The target is a probable thymidylate kinase from Archaea.

Target sequence: MFIVFEGIDGSGKTTQSGLLAKKLNAFWTCEPSNSSVGKLIREILSGKIKVDDKTLALLFAADRVEHTKLIKEELKRRDVVCDRYLYSSIAYQSIAGVDEDFIKSINRYALKPDVVFLLIVDIETALKRVKTKDIFEKKDFLEKVQNKYLELAEEYNFIVIDTTKKSINEIHKEILEYLKEYNKVYKL

Starting binder sequence: MKEEMEEKLEEYLDQYFELAIEEIAARNGKDGYGDSIITQEEFEEALEEYDELEKEFLKLLEKQ

Here is the predicted structure of the unmutated complex.
């Protein structure tokens, strides 16, 4: 089973994907990946290297092609839980000004997940969790990105989980309950 | 009783894991989109730490 987690920073995405991977004895992975392309993307995102926004979108797509090979290999043996995937590229890069149809086109070979969990959170709560002094400049951007994620949830049928005012364990149990129901409908 | 104790242990360790992830994120900083920078290797190390703590706590609970 190929499971994807999406959400803005401060949504609890990374914690929940890890807890699920541990519970399922799944392979945990993320994008940007450990590939040479993924390492270049991390240098760009850190600000060490500057590129055109369309170049960055192409690099994510290229990293995803190589990452798909690892994901397919692991799926022969176990479930895969991926922290960020194609939908991060659409959500963040379209809000940054890259044409959405372009982003979708360059990613046409992306492996389709079985389940996508979108973790949403109240923006003020997310900003408190990240505790950055640049918080005001990021608020408007993160609101737009999360609204874009919600549009994608309708388009791609994501499972939306509101993490506001829920404990880590409550969210984890909610995720497990959705997967239990998914397996009854599609596997059992 | 044993099952309830193991469930409470998992809840505690899950909270500890979130704090570990937050510490890594705070140490590494943010990217240009406000995302925390956490590598796959750092994440796997946090999971290994969880597993080691779980094993140690279960051993202690069995001695009680």
């Amino acid at each position: 089973m190929f499971i994807v987690f999406e959400g803005i920073d401060g949504s609890g995405k990374t914690t929940q994907s890890g807890l699920l991977a541990k519970k399922l004895n799944a392979f945990w992975t993320c994008e940007p990946s450990n590939s040479s392309v993924g390492k270049l993307i991390r240098e760009i995102l850190s600000g060490k290297i500057k590129v055109d926004d369309k170049t960055l979108a192409l690099l994510f797509a290229a990293d995803r092609v190589e990452h798909t090979k690892l994901i397919k290999e692991e799926l022969k043996r176990r479930d895969v839980v991926c922290d960020r995937y194609l939908y991060s590229s659409i959500a963040y890069q379209s809000i940054a000004g890259v044409d959405e149809d372009f982003i979708k086109s360059i990613n046409r070979y992306a492996l389709k997940p079985d389940v996508v969990f979108l973790l949403i959170v109240d923006i003020e709560t997310a900003l408190k969790r990240v505790k950055t002094k640049d918080i005001f400049e990021k608020k408007d951007f993160l609101e737009k990105v999360q609204n874009k994620y919600l549009e994608l949830a309708e388009e791609y049928n994501f499972i939306v989980i509101d993490t506001t005012k829920k404990s880590i364990n409550e969210i984890h149990k909610e995720i497990l309950e959705y997967l239990k129901e998914y397996n009854k409908v599609y596997k059992l | 009783m044993k099952e309830e104790m193991e469930e409470k242990l998992e809840e505690y360790l899950d909270q500890y894991f979130e704090l570990a992830i937050e510490e890594i994120a705070a140490r590494n900083g943010k990217d240009g989109y406000g995302d925390s920078i956490i590598t796959q290797e750092e994440f796997e190390e946090a999971l290994e730490e969880y597993d080691e703590l779980e094993k140690e706590f279960l051993k202690l609970l069995e001695k009680q």

The structures and the changes in binding described here are all computed predictions, not measurements.

### Phe17Val

Phe17 sits in the binder's first helix. What happens if it is swapped for valine, which is still nonpolar but smaller and has no ring?

The mutation is predicted to weaken binding, so the starting design remains the current lead. In that lead, Phe17 packs against three target residues: Thr15, Gly18 and Leu19. The model finds no reliable placement for the valine variant, so its new contacts can't be read. A likely reason for the loss is size, since valine has less surface to bury than phenylalanine.

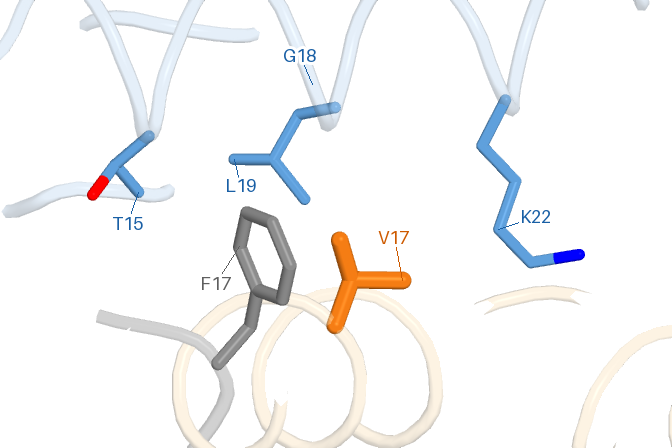
Close-up of Phe17Val, with the old side chain in gray, the new one in orange and target residues Thr15, Gly18, Leu19 and Lys22 in blue. Here and below, any dashes link polar atoms that lie close in one sampled model; only those that persist from model to model count as bonds in the text.

### Ile21Ala with Leu47Phe

Ile21 lies one turn further along helix 1, and Leu47 is in helix 2. How does the binder fare when the first shrinks to alanine and the second becomes phenylalanine?

This design ranks lower than the current lead, which stays in place. Before the change, binder Ile21 packs on the target's Thr14, and binder Leu47 rests against the target's Lys22. The variant has no dependable predicted pose, so there are no new contacts to compare. Alanine probably gives up some of the nonpolar surface offered to Thr14, but the two mutations arrive together and the loss can't be assigned to either.

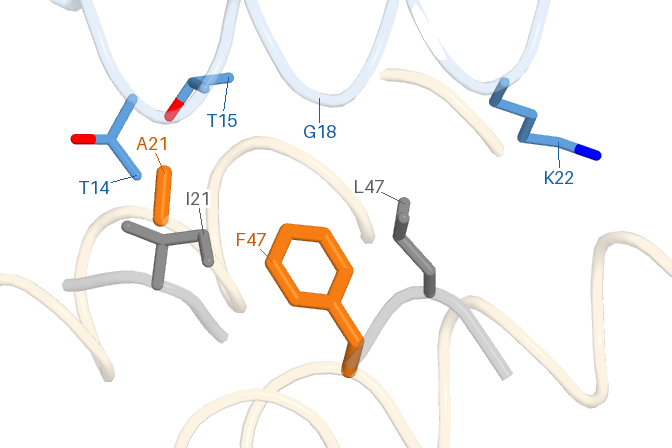
Close-up of Ile21Ala and Leu47Phe, with the variant laid onto the earlier design's pose, near target residues Thr14, Thr15, Gly18 and Lys22.

### Lys30Arg

Lys30 is in the loop that joins the two helices. Does it matter which positively charged residue is used there?

By the prediction, hardly: the arginine design scores level with the current lead and is not carried forward. Binder Lys30 forms a salt bridge with the target's Asp9 and packs on its Val130. Arg30 keeps both contacts and adds packing on the target's Thr132. The preserved positive charge probably accounts for the similar result, and the extra contact brings no visible gain.

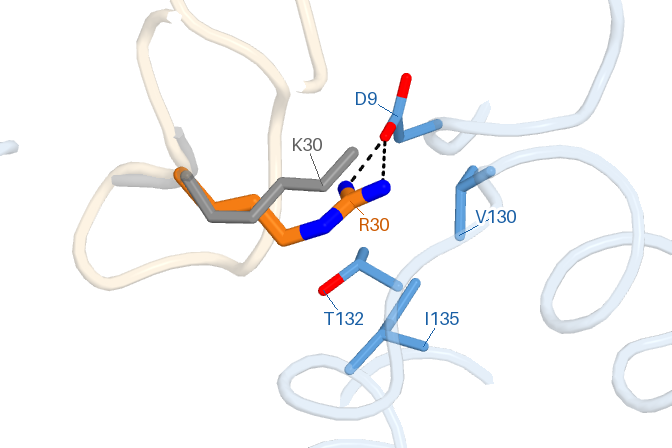
Close-up of Lys30Arg, with target residues Asp9, Val130, Thr132 and Ile135.

### Ile21Phe with Phe43Thr

Here helix 1 gains a ring at position 21, while helix 2 loses one at position 43. Can the exchange pay off?

It is predicted to weaken binding by a large margin, and the current lead is kept. In the lead, binder Ile21 packs on the target's Thr14, while binder Phe43 packs on the target's Thr14, Gly18 and Trp28. Again, the variant can't be placed with confidence. Threonine is smaller and more polar than phenylalanine, so it probably makes a poorer partner for Trp28. The larger side chain at position 21 may also contribute, and this design can't separate the two effects.

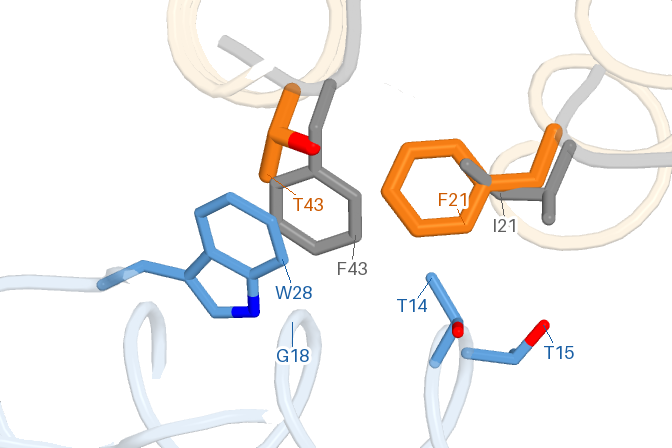
Close-up of Phe43Thr and Ile21Phe, with target residues Thr14, Thr15, Gly18 and Trp28.

### Asp14Phe with Glu18Asp

Asp14 and Glu18 are one turn apart in helix 1. What follows when the first trades its charge for an aromatic ring and the second keeps its charge on a shorter side chain?

The pair scores above the current lead and becomes the new lead. Asp14 had packed only on the target's Leu19. Phe14 packs on Leu19 and also on the target's Ile168, Asn169 and His172. Position 18 still packs on the target's Thr15 and Ile168, and Asp18 adds a hydrogen bond to Thr15. The broad new nonpolar contact at position 14 is a plausible source of the gain, though the two mutations were not tried separately.

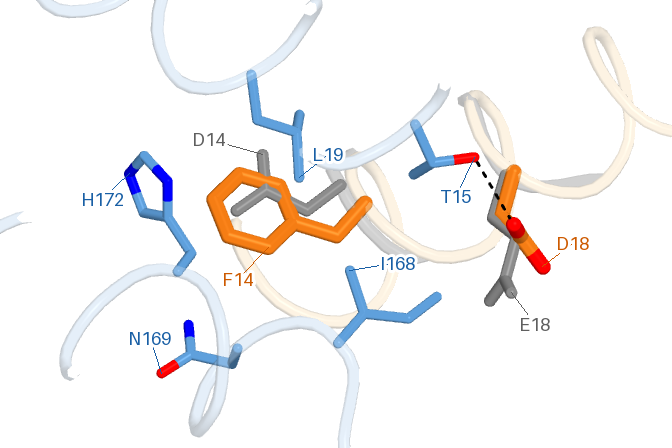
Close-up of Asp14Phe and Glu18Asp, with target residues Thr15, Leu19, Ile168, Asn169 and His172.

### Leu19Glu with Asp35Met

Leu19 is in helix 1, and Asp35 is in the loop between the helices. One mutation adds a negative charge, and the other removes one. Where does that leave the binder?

This design ranks higher, so both mutations are carried forward. Leu19 had no steady contact with the target, whereas Glu19 forms a salt bridge with the target's Lys131. Asp35 had a salt bridge with the target's Arg84 but also sat close to the target's Asp9, which carries the same negative charge. Met35 gives up the salt bridge and packs on the target's Arg84 and Tyr92. Easing the repulsion at Asp9 probably helps. Elsewhere, binder Ala26 and Tyr33 gain packing on the target's Lys131 and Ala96, and binder Lys30 loses its salt bridge with Asp9. The contribution of each mutation remains unknown.

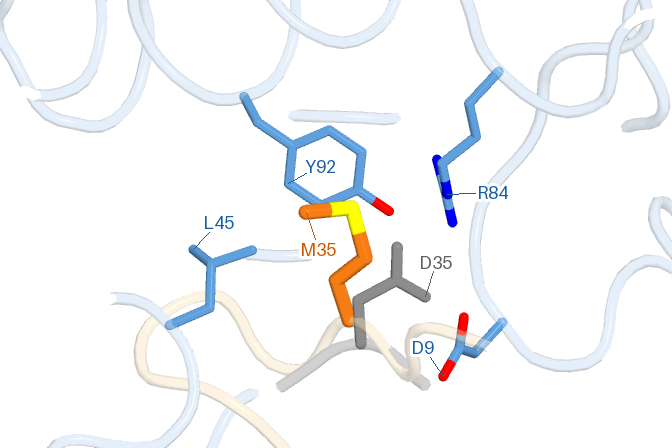
Close-up of Asp35Met, with target residues Asp9, Leu45, Arg84 and Tyr92.

### Phe17Tyr with Glu54Ile

Position 17 now keeps its ring but gains a hydroxyl group, and in helix 2 the charged Glu54 becomes isoleucine. Is this tolerated?

The design scores far below the current lead and is dropped. Phe17 packs on the target's Thr15, Gly18 and Leu19, while binder Glu54 holds a salt bridge with the target's Lys22. No trustworthy pose emerges for the variant. Isoleucine has no charge with which to pair with Lys22, so that salt bridge can't survive. How much of the large loss comes from this, and how much from the tyrosine, is not resolved.

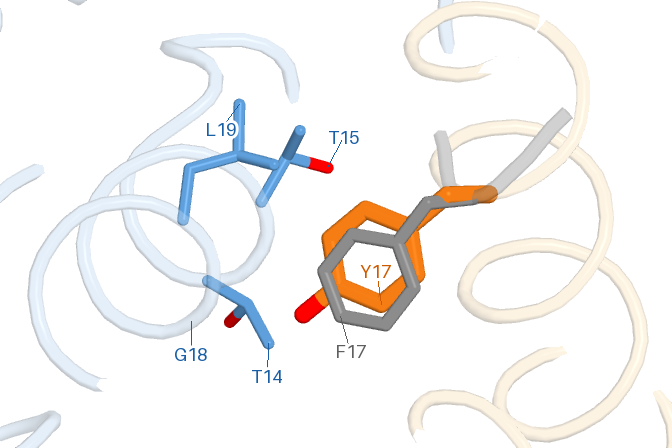
Close-up of Phe17Tyr, with target residues Thr14, Thr15, Gly18 and Leu19.

### Phe14Leu with Glu22Lys

Both positions are in helix 1. What if the recently introduced Phe14 becomes leucine, while Glu22 reverses its charge?

Binding is predicted to weaken, and the current lead holds. Leu14 still packs on the target's Leu19, Ile168 and Asn169 but loses His172. Glu22 had packed on the target's Lys131, whereas Lys22 of the binder packs on the target's Arg129. Placing a positive side chain beside another positive one is probably unfavorable. Binder Glu11 also loses its packing on Asn169. The smaller side chain at position 14 could matter as well, so the blame is shared.

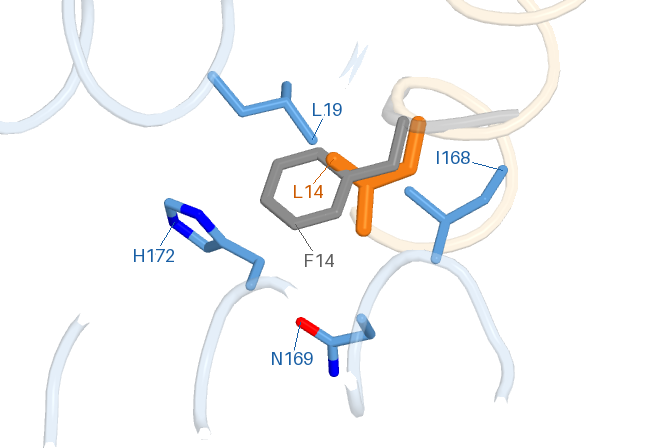
Close-up of Phe14Leu in the design that also carries Glu22Lys, with target residues Leu19, Ile168, Asn169 and His172.

### Phe14Leu with Glu22Asp

The same leucine is now paired with a gentler change: Glu22 becomes aspartate, keeping its negative charge on a shorter side chain. Does that rescue the design?

It does not; this design also ranks below the current lead. As before, Leu14 loses the target's His172 and binder Glu11 loses Asn169. Asp22 no longer packs on the target's Lys131 and makes only slight contact with Arg129. Binder Lys30 regains its salt bridge with the target's Asp9 and packs on Thr132, but binder Ile37 loses packing on Pro32. Leucine's smaller nonpolar surface is a reasonable suspect, as it is common to both designs, but position 22 changes each time too.

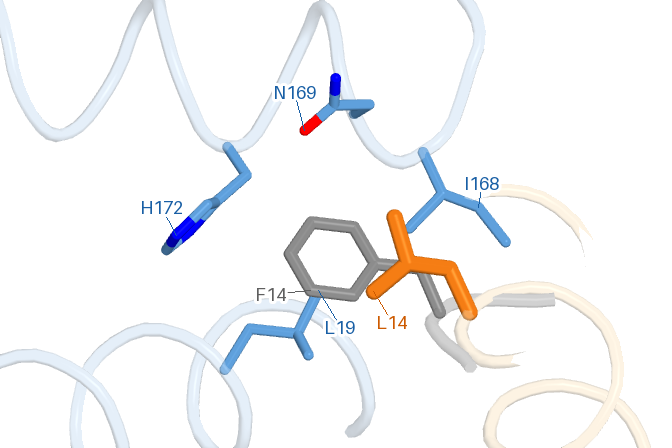
Close-up of Phe14Leu in the design that also carries Glu22Asp, with target residues Leu19, Ile168, Asn169 and His172.

### Glu11Gln with Glu23Gln

Two glutamates in helix 1 become glutamines, similar in size but without the charge. How much does the binder depend on those charges?

Very little, it seems: the design scores about the same as the current lead, which is retained. Gln11 packs on the target's Asn169 just as Glu11 did. At position 23, packing on the target's Lys131 fades to a marginal touch. Asn169 is uncharged, which may be why losing the charge at position 11 costs so little.

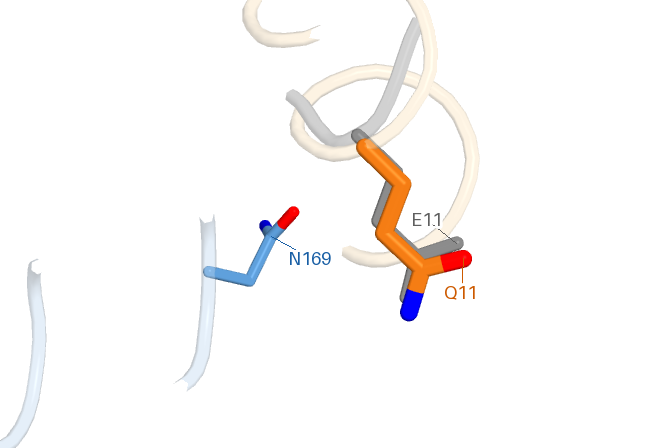
Close-up of Glu11Gln, with target residue Asn169.

### Asp31Tyr with Gln40Phe

Asp31 is in the loop, and Gln40 is near the start of helix 2. Both receive aromatic side chains. Do the added rings help?

The design is predicted to bind less well, so neither mutation is kept. Gln40's side chain forms a hydrogen bond to the backbone of the target's Trp28 and packs on Trp28 and Asn34. Phe40 still packs on Trp28 but loses the hydrogen bond and the contact with Asn34. Asp31 had packed on the target's Leu45, which Tyr31 scarcely reaches. Binder Glu10 gains a hydrogen bond to Asn169. Phenylalanine's side chain can't form the hydrogen bond that glutamine makes, which may explain part of the loss.

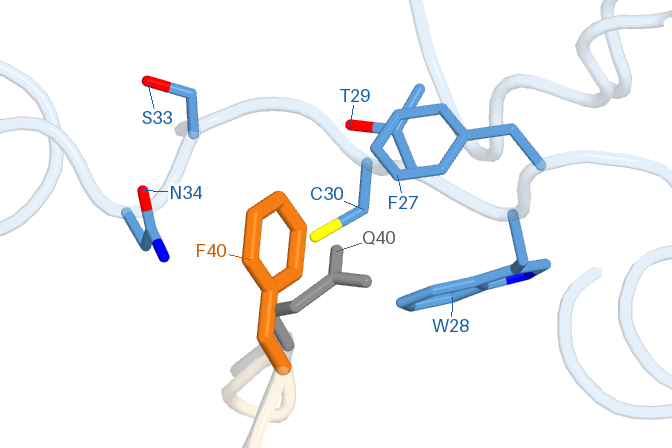
Close-up of Gln40Phe, with target residues Phe27, Trp28, Thr29, Cys30, Ser33 and Asn34.

### Gly34Asp with Gln40His

Position 40 is changed again, this time to histidine, which is both aromatic and polar. In the loop, Gly34 gains a negatively charged side chain. Is this a better combination?

The design ranks lower than the current lead, despite several new contacts. Asp34 forms a salt bridge with the target's Lys138 and packs on Lys138 and Phe141, where Gly34 had made only faint contacts. His40 packs on the target's Trp28, Thr29, Ser33 and Asn34 and hydrogen-bonds to Thr29, but Gln40's hydrogen bond to the Trp28 backbone is gone. Binder Tyr33 also loses its packing on the target's Tyr92 and Phe141. The lost contacts may outweigh the new ones, although the contact list alone can't settle that.

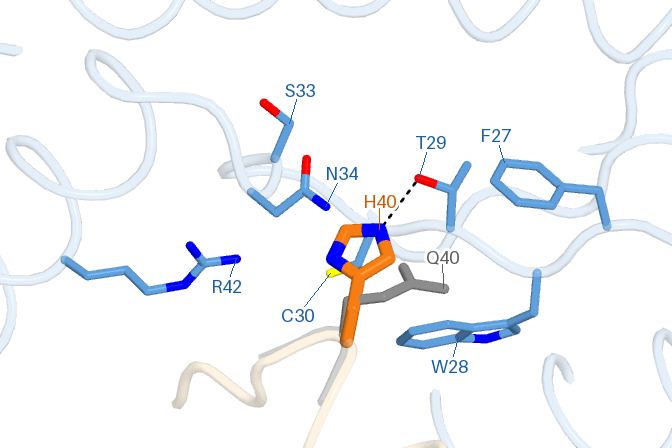
Close-up of Gln40His, with target residues Phe27, Trp28, Thr29, Cys30, Ser33, Asn34 and Arg42.

### Ile37Tyr

Ile37 is in the loop just before helix 2. What does a larger, aromatic side chain with a hydroxyl group do there?

This single mutation is predicted to strengthen binding, and it gives a new current lead. Ile37 had packed on the target's Pro32, Arg42 and Leu45; Tyr37 keeps Arg42 and Leu45 but loses Pro32. Nearby, binder Tyr33 shifts its contacts, gaining the target's Ile44 while losing Tyr92, Ala96 and Phe141. On balance the listed contacts shrink, so they don't explain the improvement.

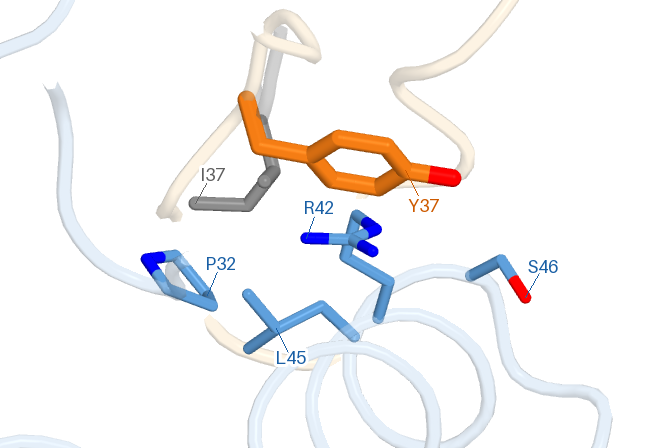
Close-up of Ile37Tyr, with target residues Pro32, Arg42, Leu45 and Ser46.

### Glu22Leu with Gly29Asn

Glu22 in helix 1 becomes nonpolar leucine, and Gly29 in the loop gains a polar side chain. Does either change move the result?

Together they leave it about where it was, and the current lead stays. Leu22 packs on the target's Lys131, as Glu22 did. Asn29 makes only marginal contacts with the target's Asp9, Leu45 and Thr132. Binder Met35 and Gln40 gain packing on Leu45 and Asn34, while binder Tyr33 loses Ile44. Leucine is long enough to preserve the packing on Lys131, which may be why the missing charge is tolerated.

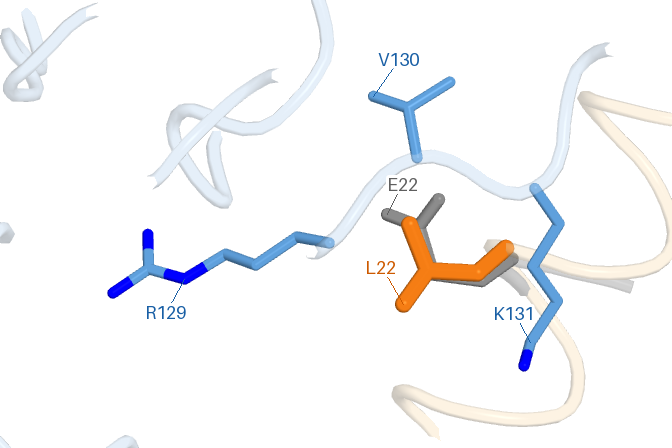
Close-up of Glu22Leu, with target residues Arg129, Val130 and Lys131.

### Leu47Tyr

Leu47 in helix 2 is now replaced on its own, by tyrosine. Does a bigger side chain that can also hydrogen-bond do better?

It scores below the current lead and is not adopted. Leu47 packs on the target's Lys22. Tyr47 keeps that packing and adds a hydrogen bond from its side chain to the backbone of Lys22, yet the prediction still worsens. The contacts don't explain this; the larger, more polar side chain may simply fit less well here.

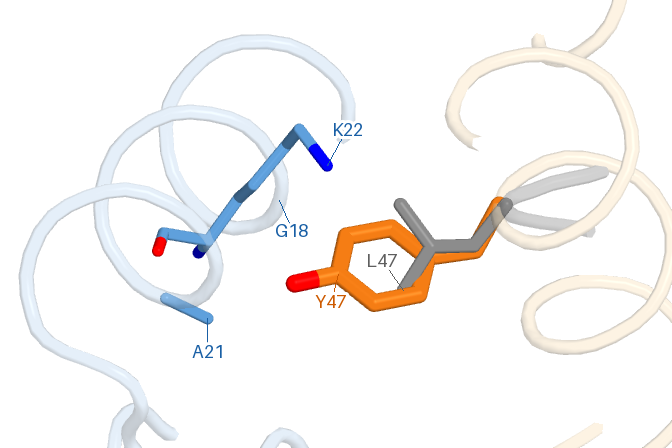
Close-up of Leu47Tyr, with target residues Gly18, Ala21 and Lys22.

### The best design and what this target wants

The overall best is the design that gained Ile37Tyr. It differs from the starting binder by Asp14Phe, Glu18Asp, Leu19Glu, Asp35Met and Ile37Tyr, and it ranks far above that binder in the predictions.

Final binder sequence: MKEEMEEKLEEYLFQYFDEAIEEIAARNGKDGYGMSYITQEEFEEALEEYDELEKEFLKLLEKQ

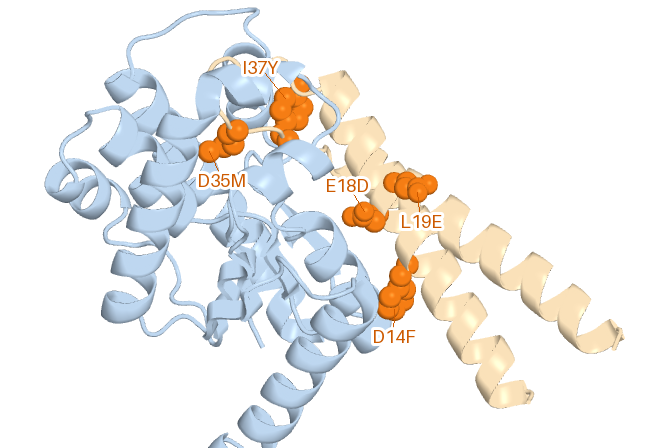
The whole final complex, with the target in pale blue, the binder in pale orange and the side chains that differ from the start shown as orange spheres.

The predictions favor a largely nonpolar face on helix 1. Phe17 packs on the target's Thr15, Gly18 and Leu19, and valine alone weakens the result there; tyrosine also fares badly, though alongside another mutation. Phe14 reaches Leu19, Ile168, Asn169 and His172, and both designs with leucine there rank lower, each with a change at position 22. Ile21 is best left alone: alanine and phenylalanine both appear in losing pairs.

On helix 2, Phe43 packs on the target's Gly18 and Trp28, and its one replacement, threonine, belongs to a much weaker pair. Gln40 suits the spot beside Trp28, where its side chain bonds to the backbone; phenylalanine and histidine both lose that bond in lower-ranked pairs. Leu47 is favored over tyrosine, and an extra hydrogen bond is no guarantee of improvement.

In the loop, methionine at position 35 and tyrosine at position 37 are favored. Met35 packs on the target's Phe60, Arg84 and Tyr92, and avoids placing a negative charge near Asp9.

Charge should match its surroundings. Binder Asp51 and Glu54 pair with the target's Lys22, so negative side chains make sense there. Near the target's Arg129 and Lys131, a positive side chain at position 22 looks risky, while glutamate or leucine serves about equally well. Glu19 arrived in a winning pair, but its salt bridge with Lys131 is not among the final contacts, so its value remains uncertain. Positions 11 and 30 tolerate close substitutes, making them less promising places to seek large gains.